# Reading the interface of a minibinder for a DUF1320 protein

The target is a DUF1320 domain-containing protein from Gammaproteobacteria.

Target sequence: MMDYCTLDELTLSLPWQTLVWLSNEDATATTVNEAVVQEAIRHAQERIDAYLRGRYTLPLPEVPTVIHDVAVSITRYRLYARRPEGALPDA

Starting binder sequence: SKKLRKLRRKFSAFLERKLGSRDGRKKFKGLKDYDPEDILLVGFEFLLDVIDEEDIDEEEAREIFRSVVRSFLKYLARFKKKKKKQ

Here is the predicted structure of the unmutated complex.
């Protein structure tokens, strides 16, 4: 299975502190909840595959940078949407 | 550029068709009625269509997608940054 983005790549797009806050329910958490992040990534990749499957032969020989950008954008939004309002620091 | 302006108009029409309310026409005001993930995916679908038809390179494709995302994130940031506490 091809990864369009990974947790490591996501940390290049978002500050680590932001990932800690977005992936946890408790504002006192100090580490990234990797299960939450990996599920958001899996979701984004599934959605992207649905759009690619009818147009291209999968798996792609390489992941174009634009598809990586799309995967990051969807993952980022899903992490943001999971947070209760008011528990999120201003960032 | 004229190419990007043409593509932005096409995207607006595409977005309205894919996400428009069956009760009426919506533009940016209507984006609040849709899940931002769906907006991003419609943007991705548009991008795939443009790549297939317009003979654009990867950097042009990234610029079009960045433009879509940037406009959308500014819109969301405006609502998210408004103070809701107290």

All structures and effects described here are model predictions, and none has been checked by experiment.

## 1. Positions 36 and 41

With asparagine in place of binder Pro36 and glutamate in place of Leu41, predicted recognition of the target is better. Asn36 rests against target Tyr77, as proline did. Glu41 gives up leucine's contact with target Ile74 but adds a salt bridge to Arg47 and a hydrogen bond to Tyr51. Those polar partners may explain the gain, though neither mutation is tested alone. This design becomes the parent sequence.

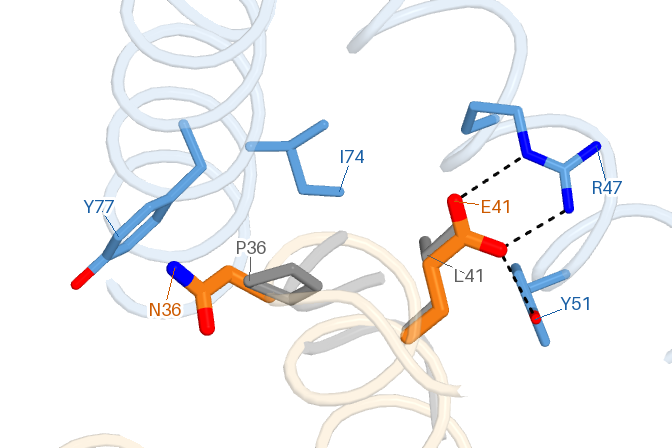
Glu41 and Asn36 near target Arg47, Tyr51, Ile74 and Tyr77, with old side chains gray, new ones orange and target residues blue. Throughout, dashed lines are the polar contacts of just the one model drawn; only those that persist from model to model count as bonds in the text.

## 2. Positions 36 and 61

With glutamine in place of binder Asn36 and aspartate in place of Ala61, predicted binding trails that of the parent sequence badly, and no reliable pose emerges. Ala61 lay against target Val66, a greasy neighbor that could penalize a charge, but the longer side chain at 36 may also contribute.

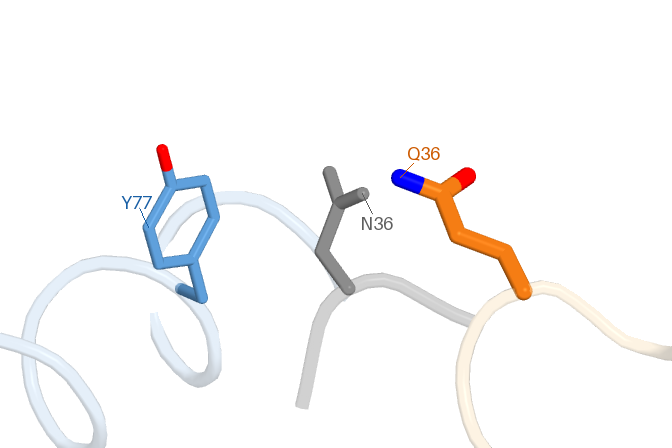
Gln36 near target Tyr77, with the variant laid onto the earlier design's pose.

## 3. Positions 62 and 65

Glutamate in place of binder Arg62 and valine in place of Phe65 leave computed affinity far below that of the parent sequence, with the docking uncertain. Arg62 paired with target Asp69, which glutamate would repel, while valine may be too short to reach target Val70 as phenylalanine did. Either could be responsible.

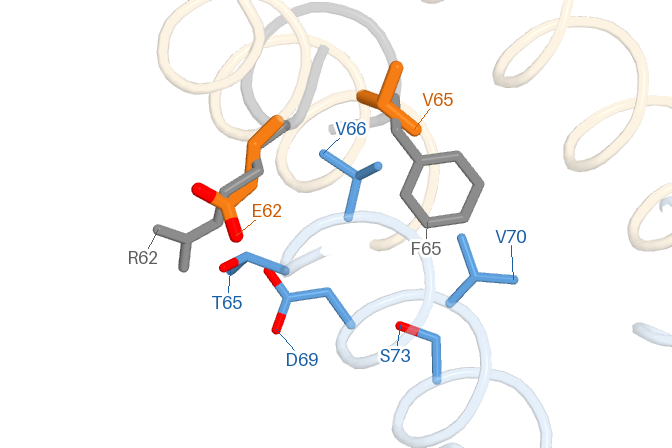
Glu62 and Val65 with target Thr65, Val66, Asp69, Val70 and Ser73.

## 4. Position 44

With tyrosine in place of binder Phe44, modelled recognition is much poorer, and the binder cannot be placed with confidence. Phe44 sat among target Ile48, Tyr51, Leu52, Ile67 and Val70. Only a hydroxyl has been added, which suggests that this hydrophobic pocket lacks either room or a hydrogen-bond partner for it.

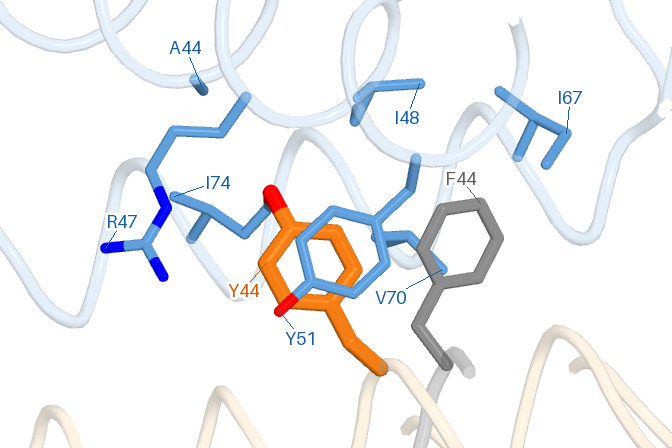
Tyr44 with target Ile48, Tyr51, Ile67 and Val70.

## 5. Positions 49 and 65

With asparagine in place of binder Asp49 and tryptophan in place of Phe65, expected binding surpasses that of the parent sequence. Asn49 trades a salt bridge with target Arg55 for a hydrogen bond. Trp65 keeps the contact with target Val70, spreads onto Asp69 and Ser73, and hydrogen-bonds to the serine. Binder Phe72 and Leu73 also reach target Tyr77. The broader ring is a plausible cause, but the credit belongs to the pair, and both are carried forward.

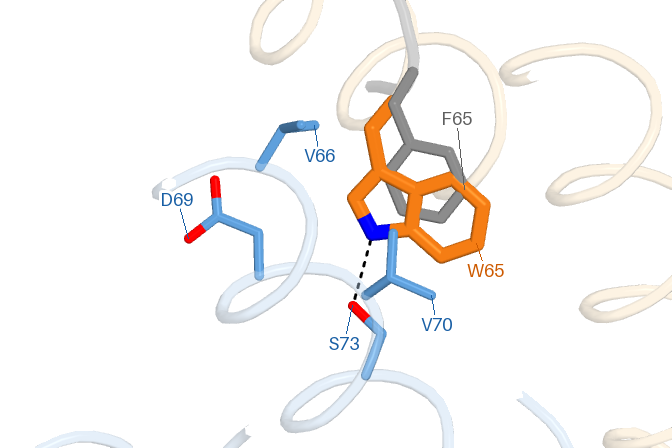
Trp65 with target Val66, Asp69, Val70 and Ser73.

## 6. Position 58

With aspartate in place of binder Glu58, predicted affinity stands about level with that of the parent sequence. The shorter residue loses its contacts with target Pro64 and Thr65 but still hydrogen-bonds to the Val66 backbone. The lost contacts apparently matter little. Glu58 stays.

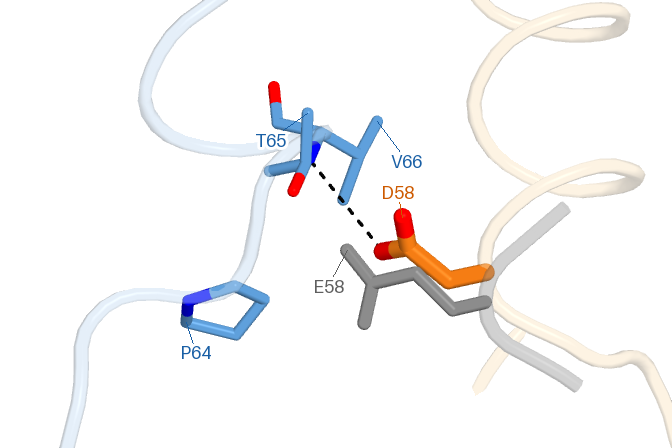
Asp58 with target Pro64, Thr65 and Val66.

## 7. Position 73

With alanine in place of binder Leu73, computed recognition is essentially intact. Leucine lay against target Tyr77 and Ala91, whereas alanine only grazes Tyr77. This packing seems dispensable, though removing it earns nothing, and the parent sequence is unchanged.

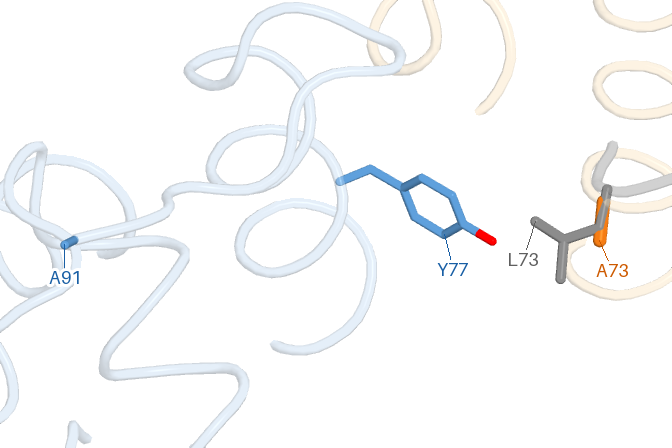
Ala73 with target Tyr77 and Ala91.

## 8. Position 73 again

With tyrosine in place of binder Leu73, modelled binding resembles that of the parent sequence. The ring leaves target Tyr77 and settles against Pro89 and Ala91. This flexible-looking end of the target seems to accommodate bulk without rewarding it, so leucine remains.

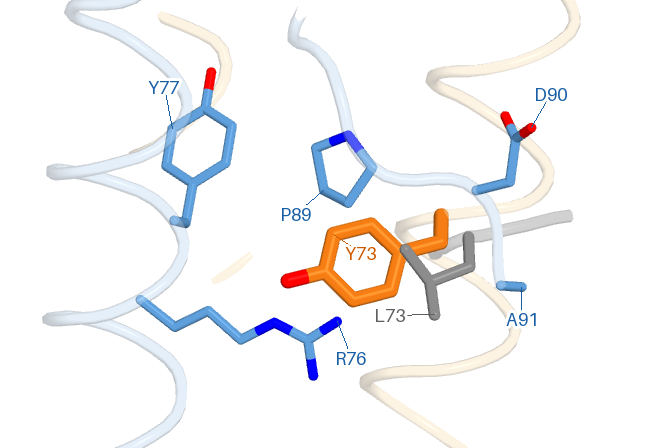
Tyr73 with target Tyr77, Pro89 and Ala91.

## 9. Position 62

Histidine in place of binder Arg62 leaves expected affinity roughly level with that of the parent sequence. The salt bridge to target Asp69 goes, but histidine hydrogen-bonds to Asp69, Thr65 and the Val66 backbone. Hydrogen bonding can apparently substitute for the charge pair. Arg62 is retained.

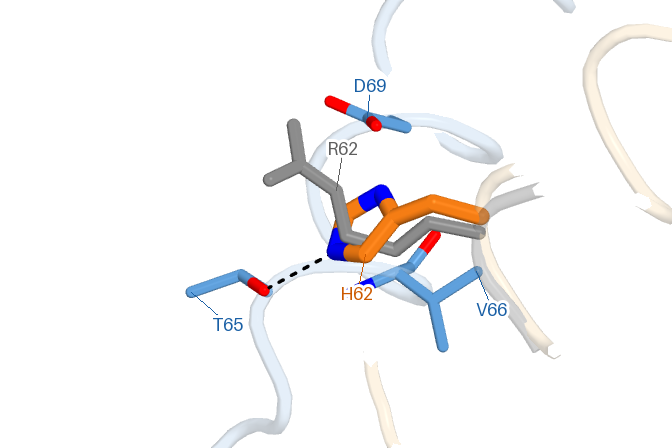
His62 with target Thr65, Val66 and Asp69.

## 10. Positions 45 and 47

With aspartate in place of binder Glu45 and glycine in place of Leu47, predicted recognition is far poorer, and no trustworthy complex forms. Glu45 leaned on target Tyr51, while Leu47 only brushed target Val66 and Val70. Both replacements favor helices less, so they may unsettle the binder's second helix, but their effects cannot be separated.

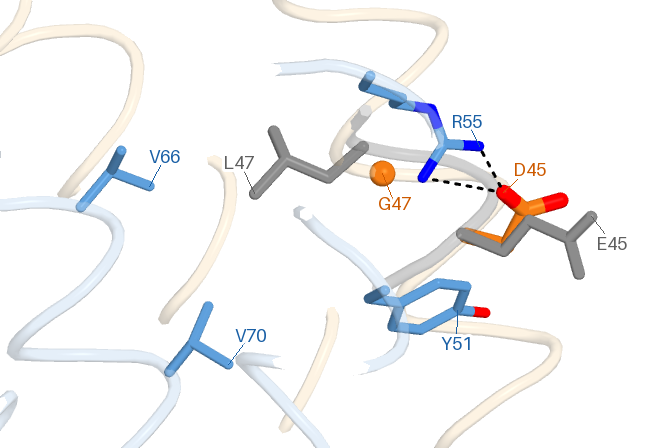
Asp45 and Gly47 with target Tyr51, Arg55, Val66 and Val70.

## 11. Positions 41 and 58

With methionine in place of binder Glu41 and aspartate in place of Glu58, computed binding resembles that of the parent sequence. Met41 loses the polar bonds to target Arg47 and Tyr51, but lies against both and reaches Ile74. Binder Glu37 and Asp38 now form salt bridges with that arginine, perhaps compensating. Asp58 behaves as before, and neither mutation is kept.

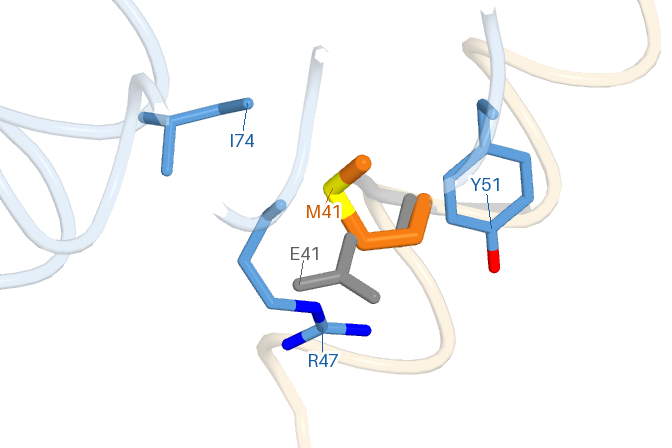
Met41 with target Arg47, Tyr51 and Ile74.

## 12. Positions 37 and 58

Aspartate in place of binder Glu37 and valine in place of Glu58 put modelled affinity about level with that of the parent sequence. Asp37 keeps the salt bridge to target Arg78 but loses His43. Val58 touches target Val66 and makes no hydrogen bonds, suggesting that those of Glu58 are optional. The parent sequence stands.

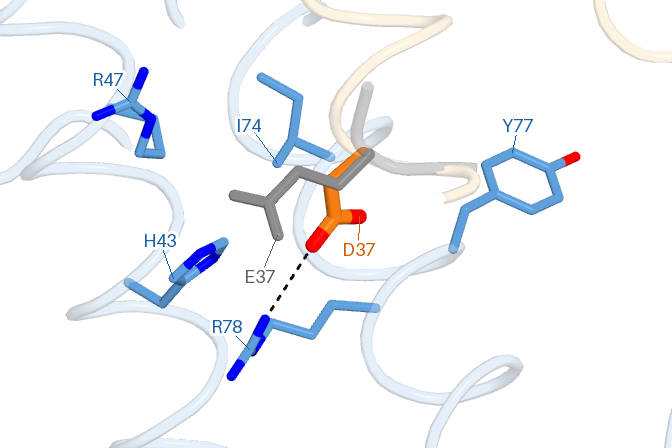
Asp37 with target His43, Arg47, Tyr77 and Arg78.

## 13. Positions 52 and 73

With asparagine in place of binder Asp52 and histidine in place of Leu73, expected recognition is largely intact. Asn52 keeps the hydrogen bond to target Tyr56 without the salt bridge to Arg55, so that charge appears unnecessary. His73 merely skims target Leu88, consistent with a permissive site. Neither is adopted.

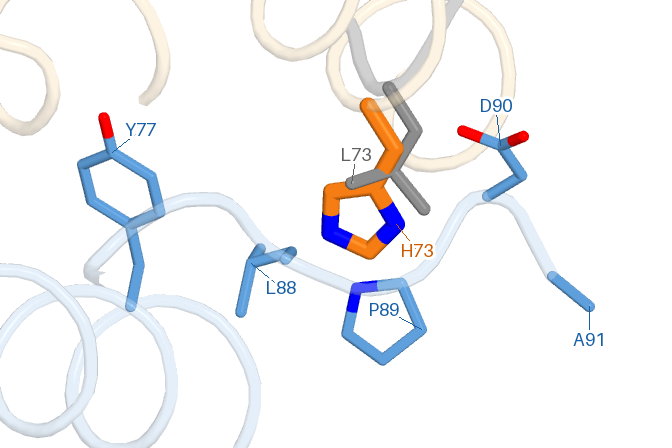
His73 with target Tyr77, Leu88, Pro89 and Ala91.

## 14. Positions 48 and 73

With phenylalanine in place of both binder Leu48 and Leu73, predicted binding falls far behind that of the parent sequence, and the pose is unresolved. Leu48 fitted against target Tyr51, Leu52 and Arg55. Since position 73 accepts other rings, crowding at 48 is the likelier explanation, although that mutation is never isolated.

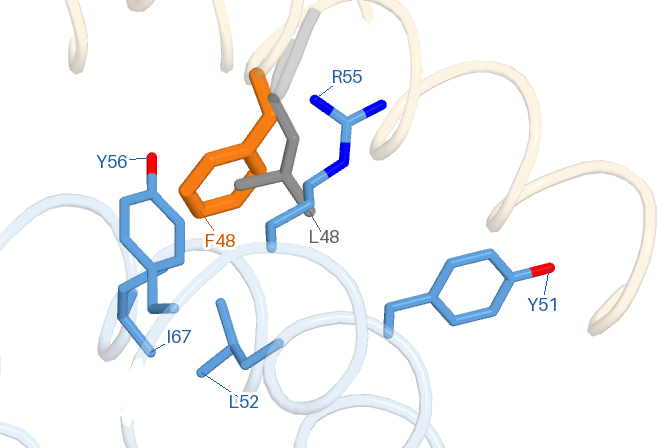
Phe48 with target Tyr51, Leu52, Arg55 and Tyr56.

## 15. Positions 37 and 72

With asparagine in place of binder Glu37 and tyrosine in place of Phe72, computed affinity stands near that of the parent sequence. Asn37 loses the bonds to target His43 and Arg78, while Tyr72 stays against target Tyr77, joined by binder Val69. This edge appears to tolerate both a lost charge and an added hydroxyl. Neither mutation is carried forward.

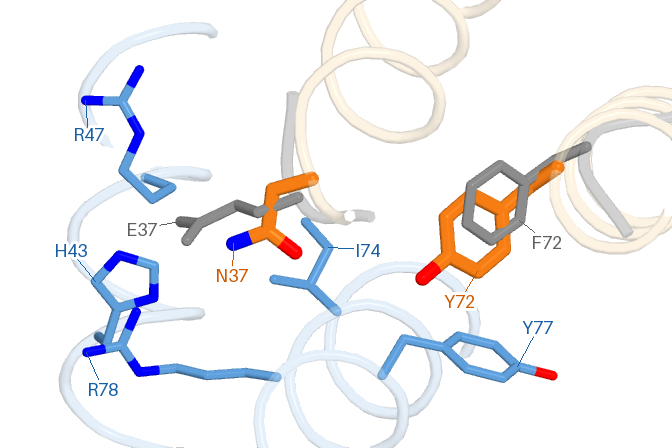
Asn37 and Tyr72 with target His43, Tyr77 and Arg78.

## 16. Position 7

With tyrosine in place of binder Leu7, predicted recognition is much better. Neither side chain, in the first helix, makes steady contact with the target. Elsewhere, binder Leu40 regains target Ser73, some peripheral contacts disappear, and binder Arg70 approaches the like-charged target Arg76. These shifts do not explain the gain, which might arise within the binder's own fold. The mutation is kept.

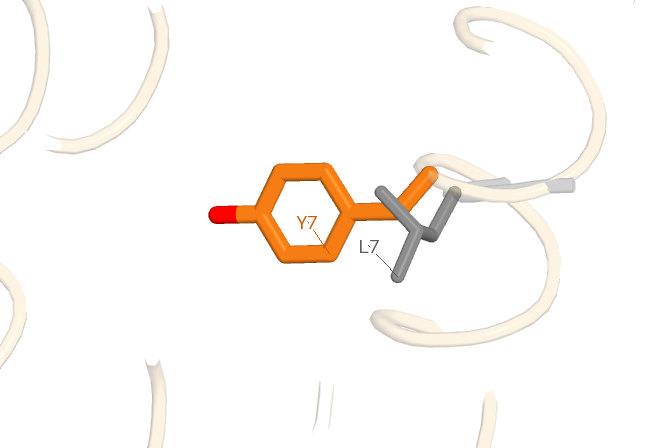
Tyr7, with no target residue close enough to be drawn.

## What the predictions favor

The best design is the last, predicted to bind far better than the start and with a confidently modelled interface. It carries Tyr7, Asn36, Glu41, Asn49 and Trp65.

Final binder sequence: SKKLRKYRRKFSAFLERKLGSRDGRKKFKGLKDYDNEDILEVGFEFLLNVIDEEDIDEEEAREIWRSVVRSFLKYLARFKKKKKKQ

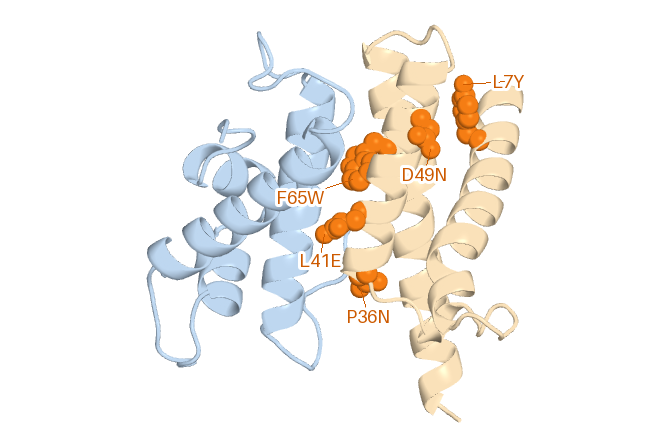
The final complex, with the target pale blue, the binder pale orange and side chains that differ from the start as orange spheres.

The predictions favor a hydrophobic center on the binder's second helix: Phe44 in the pocket formed by target Ile48, Tyr51, Leu52, Ile67 and Val70, flanked by binder Leu40 and Leu48. From the third helix, Trp65 covers target Asp69, Val70 and Ser73. Away from the interface, tyrosine is preferred to leucine at binder position 7.

The rim is more forgiving. Binder position 41 takes glutamate or methionine beside target Arg47 and Tyr51, positions 49 and 52 can hydrogen-bond to target Arg55 and Tyr56 without a charge, and position 62 suits arginine or histidine facing target Asp69. Binder positions 37, 58 and 73 accept varied side chains.

The clearest thing to avoid is a hydroxyl on the binder's ring at 44. Evidence from paired mutations also cautions against an aromatic at 48, acids at 61 or 62, a small residue at 65, and helix-weakening residues at 45 and 47.